Recognizing a methionine-rich surface on an SCP2 domain

A binder for a largely nonpolar surface has to match its shape without stranding the polar groups that it screens from water. The SCP2 domain-containing protein from unclassified Theionarchaea poses this problem with a mostly helical site, rich in methionine, isoleucine and phenylalanine and interspersed with amides and charges.

Target sequence: MTAEDVYKFLQMIVQQGNKKEDALKIMEEWVGPYHGKVLQVETDGKFYYVIITKKGAKAKEGEYPSPDIIFRAPSDLLMQIFTGRADPIEAIKKWEMVVVGNGHEMVPMNQMIMAIMMGL

The starting design is an 80-residue minibinder of three helices: SRKARLRARMARVEALLRRLGGGFAFFMSLAMTYLIDTYPEDNMSDEERKEAEANRDKAEKMMDDIEKRAKELLKKKEAA

This is the structural model for those sequences.
């Protein structure tokens, strides 16, 4: 699995989320008074980010100056986590994955992902 | 303690989510760790105690919703 596979996965999540009214409402509430929320992904020397706005989300290549959350991990590991083949908690404990960001951002991020991928 | 009980529940819901795949245990773990563990149980001010209780109430509600949906999806997957 490559960095491009990670990027394609981010694009798929964004596309699905933009089609779901519940996910869009979570995004709007999460963004609140801000211009947007940014999830930075750093993988195998490549940089991608997801920007969430009141009108939905976009996945883009590149490095955002002040992201709200940063995920750093190898692309193969990220794809294993996304497909349920690896335990992300163990990856963090082993320093194979690093997550940086304010903890309060993790709550709406989880709500968004659950709405998109579980139909909550 | 309430924190300890919530952590035990979190572990059980995580195990359920791992059966679904898709990284759900990861995203839930990030959110629940913040909500459950934000404040230590001792030396909290009255305002910190109120916020900690509200966060733990939210964690319980979110885990209720997640657990219910996860069980529905697993039942469909196993019936297929």
């Amino acid at each position: 699995m490559t960095a491009e596979d990670v990027y394609k996965f981010l694009q798929m999540i964004v596309q699905q989320g933009n089609k779901k009214e519940d996910a869009l409402k979570i995004m709007e509430e999460w963004v609140g008074p801000y211009h947007g929320k940014v999830l930075q992904v750093e993988t195998d020397g490549k940089f991608y980010y997801v920007i969430i706005t009141k009108k939905g989300a976009k996945a883009k290549e590149g490095e955002y100056p002040s992201p709200d959350i940063i995920f750093r991990a190898p692309s193969d590991l990220l794809m294993q986590i996304f497909t349920g083949r690896a335990d992300p908690i163990e990856a963090i404990k082993k320093w194979e994955m690093v997550v940086v960001g304010n903890g309060h951002e993790m709550v709406p991020m989880n709500q968004m992902i659950m709405a998109i991928m579980m139909g909550l | 303690s309430r924190k300890a009980r919530l952590r035990a529940r979190m572990a059980r819901v995580e195990a359920l989510l791992r059966r679904l795949g898709g990284g759900f245990a990861f995203f839930m773990s990030l959110a629940m760790t913040y909500l459950i563990d934000t404040y230590p149980e001792d030396n909290m001010s009255d305002e910190e105690r109120k916020e900690a209780e509200a966060n733990r109430d939210k964690a319980e509600k979110m885990m209720d919703d997640i657990e219910k949906r996860a069980k529905e999806l697993l039942k469909k997957k196993e019936a297929a």

All structures and binding effects described here are computed, and none has been measured. Each mutant is made from, and compared with, the current lead, meaning the best design up to that point.

The A70I mutant probably binds less strongly than the starting design, which remains the current lead. Ala70, in the binder's third helix, only grazes the target's Met118. A branched side chain may crowd this spot, but the mutant has no reliable modelled complex to confirm it.

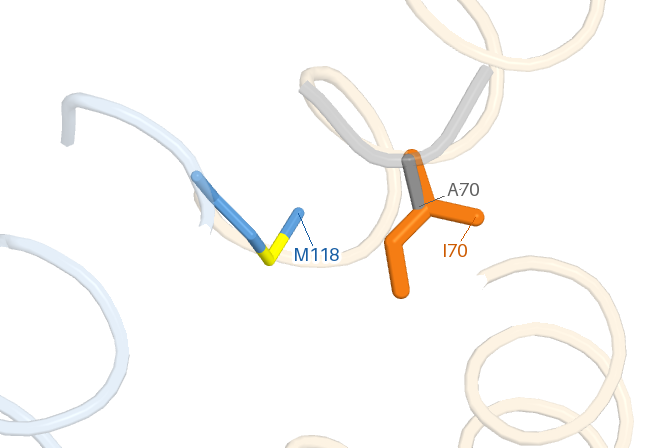
A70I beside target Met118, with the old side chain gray, the new one orange and the target's residues blue. These views use one predicted model apiece and draw its polar contacts as dashes; only those that persist from model to model count as bonds in the text.

D65K is worth a look, because it is predicted to improve binding, and it is carried forward. Aspartate and lysine alike merely brush the target's Leu120 from the third helix, so the contacts do not explain the gain.

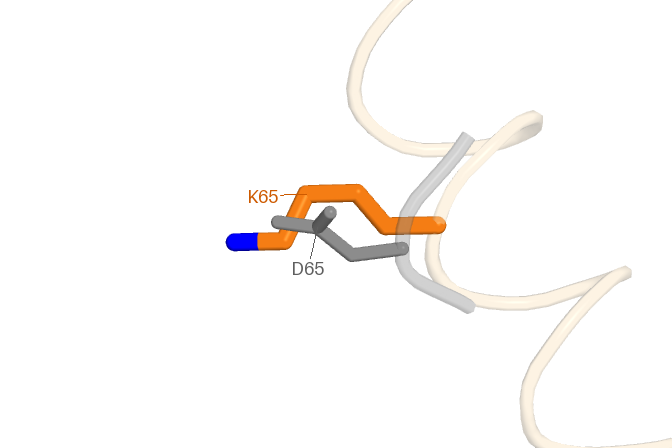
D65K, with no target residue near enough to be drawn.

Assessed for binding, the E14I mutant is predicted to surpass the current lead, and replaces it. This first-helix position makes only glancing contact with the target's Ile89 before and after. Plausibly, a hydrocarbon suits that nonpolar neighbor better than a carboxylate, which needs water.

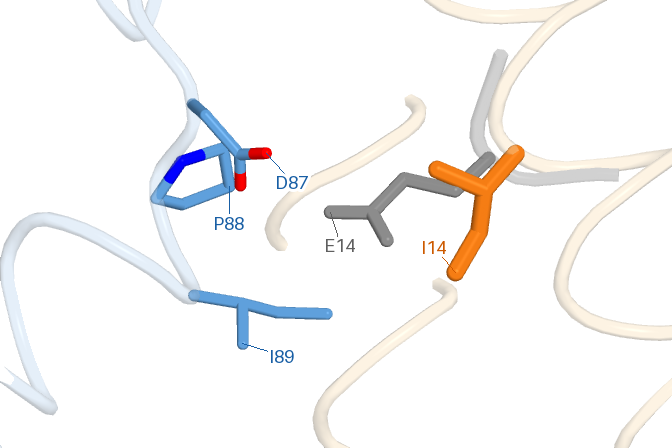
E14I near target Asp87, Pro88 and Ile89.

If G21S, F24H, M28E and L73V are introduced, the predicted verdict is severe impairment, and the set is dropped. In the current lead, Phe24 lies against target Met114, Met117 and Met118, binder Leu73 also meets Met118, and the backbone of binder Met28 hydrogen-bonds to target Asn110. The mutant cannot be placed with confidence. Added polarity near the methionines may be costly, though no single mutation can be blamed.

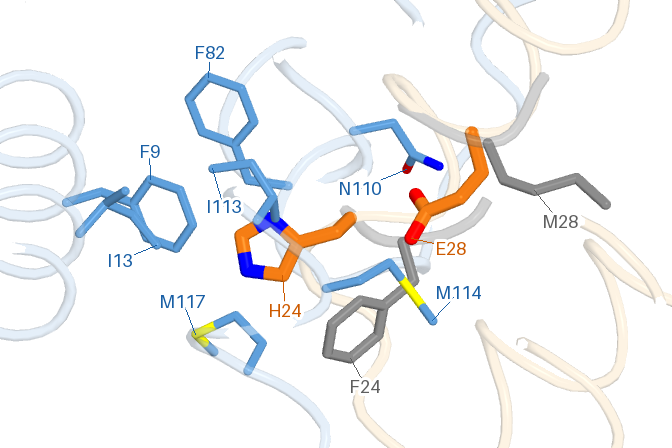
F24H and M28E with target residues including Phe82, Asn110, Met114 and Met117.

Following F24L, the target is expected to be bound far better, and this mutant becomes the current lead. Leucine, in the second helix, touches the same methionines as phenylalanine did. Elsewhere, binder Arg18 gains hydrogen bonds to the backbone of target Gly84 and Arg85, suggesting that the smaller side chain lets the binder settle more favorably.

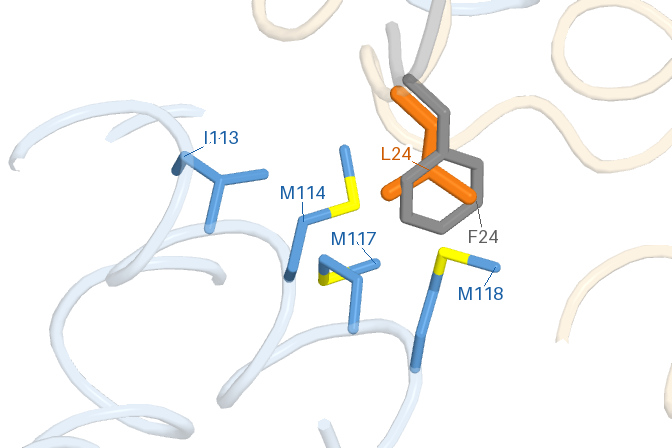
F24L against target Ile113, Met114, Met117 and Met118.

The mutant combining L20Y, L24V, F27L and M62W probably binds much less strongly and is set aside. On the binder's second helix, Val24 loses target Met114 and Leu27 loses target Phe71. Binder Tyr20 adds a hydrogen bond to the target's Met117 backbone and binder Trp62 spreads over more surface, but these additions apparently cannot offset a thinner center.

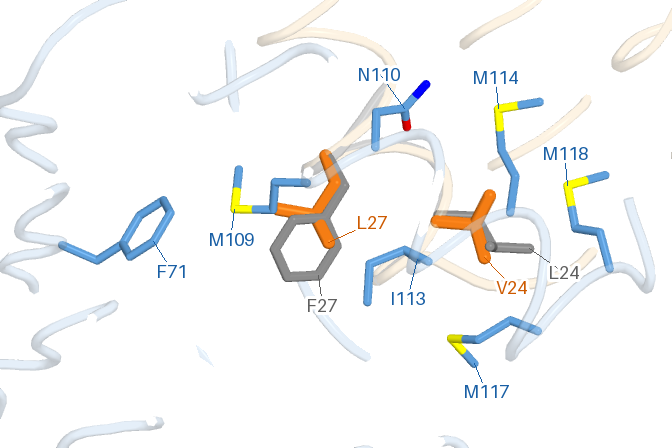
F27L and L24V with target residues including Phe71, Met109, Ile113 and Met114.

The combination of G22A, F26W, L35N and K65R deserves a look, because it greatly impairs predicted binding; it is not kept. In the current lead, Gly22 forms a backbone-to-backbone hydrogen bond with target Phe82, and binder Phe26 nestles among target Phe71, Ile81, Phe82, Pro88, Met97 and Val99. Enlarging either might spoil a close fit, although no dependable complex emerges to show this.

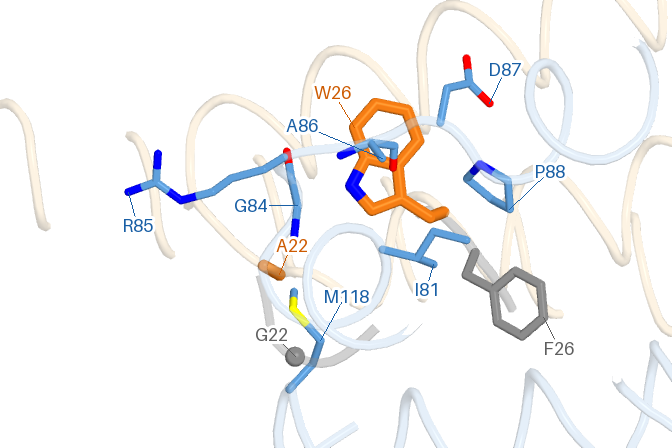
F26W and G22A with target residues including Ile81, Gly84, Pro88 and Met118.

When binding is computed for A11R, I14L, L24V and I66Y together, the mutant outperforms the current lead and takes its place. Binder Ala11 has no lasting contact, whereas Arg11 forms salt bridges with target Asp87 and Glu90, despite the like charge of target Lys93 nearby. Binder Leu14 reaches target Pro88 as well as Ile89, and Val24 keeps its methionine contacts. Binder Tyr66 retains target Met114, trades Met118 for Leu120 and hydrogen-bonds to Asn110. The credit cannot be divided from this mutant alone.

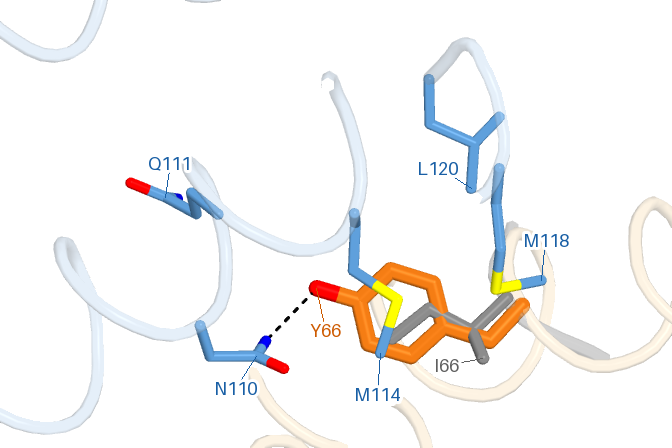
I66Y among target Asn110, Gln111, Met114, Met118 and Leu120.

If R11M, L17F, G22Y and L35M are made, the forecast is a large loss of binding, so the current lead stands. Binder Met11 still touches target Ile89 but cannot form salt bridges. Binder Tyr22 meets target Met118 and lacks glycine's backbone bond to Phe82, while binder Arg18 lets go of target Gly84. The new nonpolar contacts seem a poor exchange for these polar links.

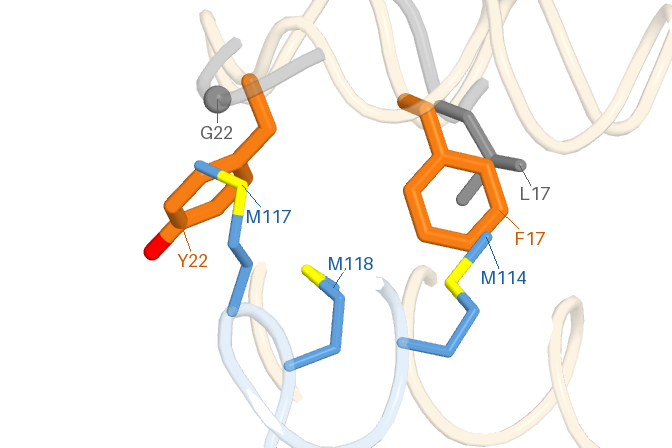
G22Y and L17F near target Met114, Met117 and Met118, with the old binder laid onto the new pose.

Following R18K, L35K, K58F and L73I, the target is predicted to be bound far worse, and none is retained. No trustworthy arrangement is found for the mutant. Lysine may fail to reproduce binder Arg18's hold on the target loop around Gly84, and at position 35 it puts a charge where leucine covers target Val107.

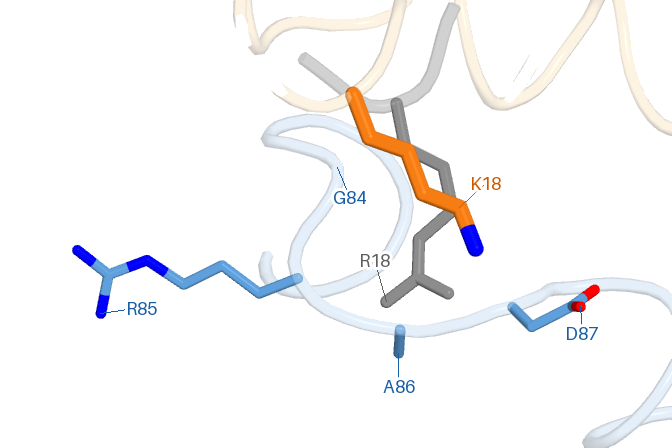
R18K beside target Gly84, Arg85, Ala86 and Asp87.

The Y66F mutant probably binds far less strongly, so tyrosine stays. Phenylalanine still rests against target Met114 and Leu120, but loses both the hydrogen bond and the contact with Asn110. Since only a hydroxyl is removed, its pairing with that amide appears important.

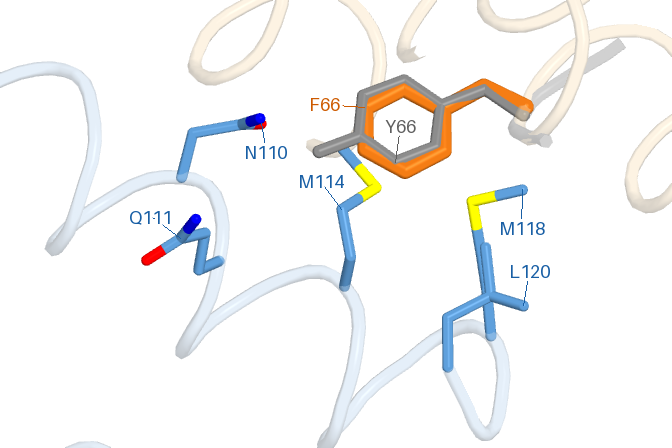
Y66F among target Asn110, Gln111, Met114, Met118 and Leu120.

The set V24L, A25G, M28F and R69K merits a look, because it leaves predicted binding about the same; the current lead is unchanged. Binder Leu24 covers the same methionines as valine, and binder Phe28 preserves the backbone hydrogen bond to target Asn110. Binder Lys69 loses a hydrogen bond to target Met118, while binder Arg18 gains a salt bridge with target Asp87. Gains and losses may cancel.

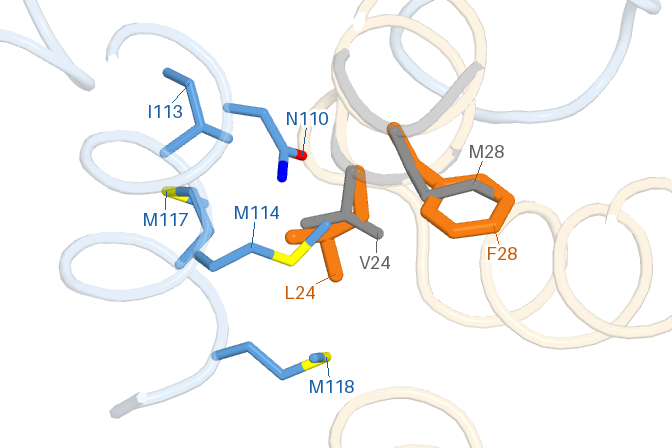
V24L and M28F near target Asn110, Ile113, Met114, Met117 and Met118.

Assessed for binding, the K58L mutant is predicted roughly to equal the current lead and is not adopted. Binder Lys58 only skims target Val107 and Gln111, and leucine makes no persistent contact, as befits a peripheral position.

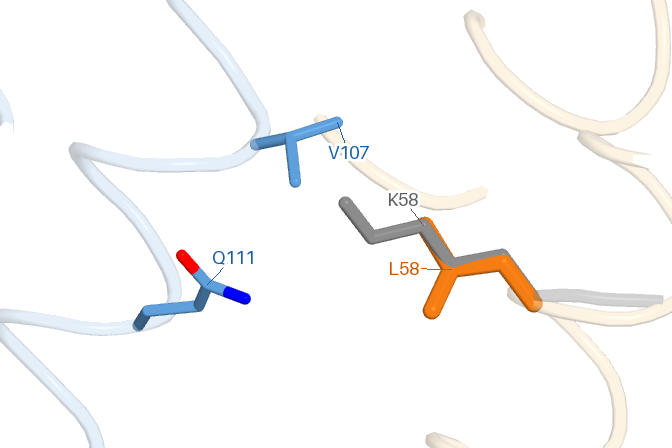
K58L near target Val107 and Gln111.

If A31G is introduced, the computed verdict is much weaker binding, and alanine is kept. Binder Ala31 sits snugly against target Val107 and Asn110, which glycine scarcely reaches, and binder Met28 loses its backbone hydrogen bond to Asn110. Removing the methyl group probably leaves a gap and may also loosen the second helix.

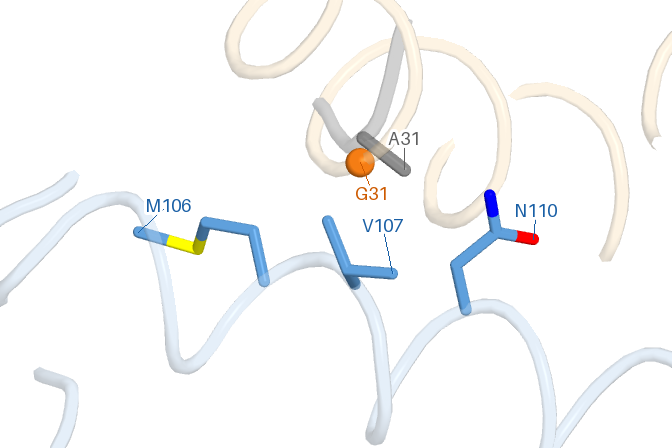
A31G opposite target Met106, Val107 and Asn110.

Following R69K alone, the target is expected to be bound less well, so arginine remains. Both side chains lie along target Met118 and Leu120, but only arginine hydrogen-bonds to the Met118 backbone, perhaps through its longer reach. The accompanying mutations may have masked this cost in the earlier combination.

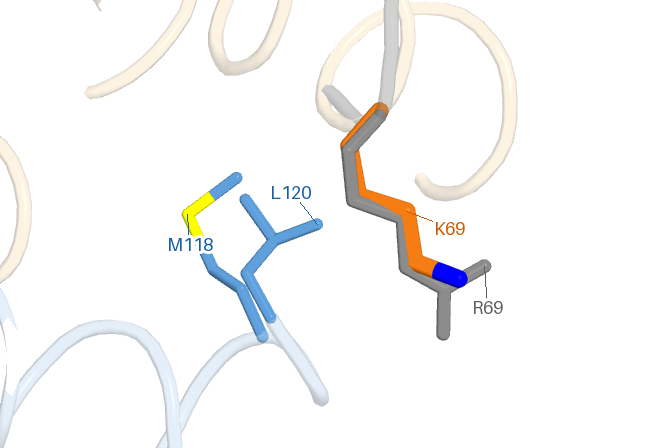
R69K beside target Met118 and Leu120.

The mutant carrying R18Q, V24W, A31M and M62L probably binds much less strongly and is discarded. Although larger, binder Trp24 loses target Met118 and binder Met31 loses target Val107. Binder Gln18 hydrogen-bonds to the backbone of target Ala86 but gives up arginine's broader contact with that loop. Excess bulk may be holding the surfaces apart.

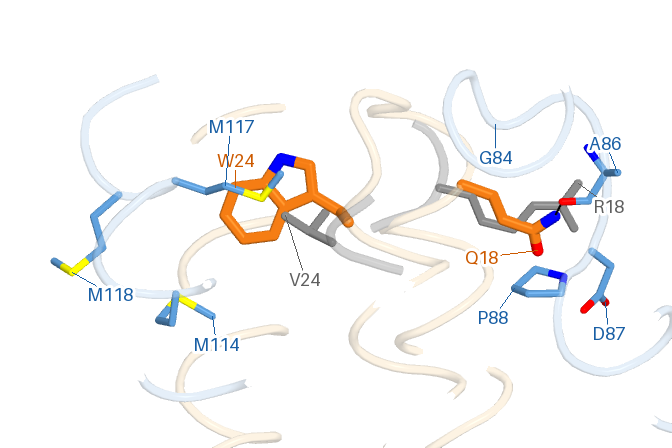
R18Q and V24W with target residues including Gly84, Ala86, Met114 and Met118.

The group R11K, R18I, F26L and L35H is worth examining, because it sharply reduces predicted binding; it is not carried forward. It removes the binder arginines that engage the target between Gly84 and Glu90, shrinks binder Phe26 and sets a polar ring beside target Val107. Without a credible modelled complex, these possible causes cannot be separated.

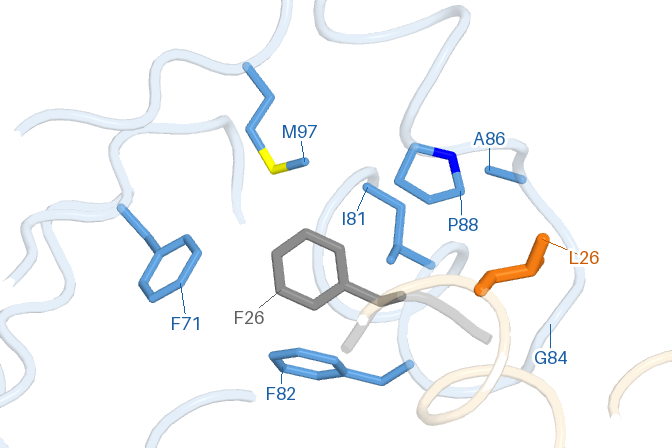
F26L with target residues including Phe71, Ile81, Phe82, Pro88 and Met97.

The best design overall differs from the start by A11R, E14L, F24V, D65K and I66Y. It has a confidently modelled interface and is predicted to bind far better than the starting design.

Final sequence: SRKARLRARMRRVLALLRRLGGGVAFFMSLAMTYLIDTYPEDNMSDEERKEAEANRDKAEKMMDKYEKRAKELLKKKEAA

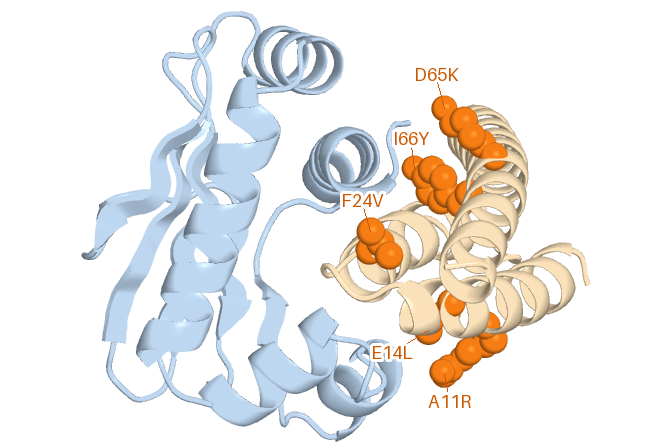
The final complex, with the target pale blue, the binder pale orange and side chains that differ from the start as orange spheres.

The predictions favor a binder whose second helix supplies a closely fitted nonpolar center. Its Phe26 sits by target Phe71 and Phe82, and its Phe27 by target Met109 and Ile113, though neither is varied alone. Position 24 suits a modest aliphatic side chain, leucine or valine, against the target's methionines, and position 31 suits alanine. Position 14 prefers a hydrocarbon to an acid, and position 65 prefers lysine to aspartate for reasons that remain unclear.

Around that center, the predictions favor side chains that combine surface contact with a polar bond. The clearest cases are binder Tyr66 with target Asn110 and binder Arg69 with the target's Met118 backbone; the support for binder Arg11 and Arg18 is less direct. The changes to avoid are removing the hydroxyl at 66 or the methyl at 31, shortening Arg69 to lysine, and placing isoleucine at 70. On the weaker evidence of combined mutations, the predictions also disfavor replacing Gly22 in the binder's loop or making position 35 polar.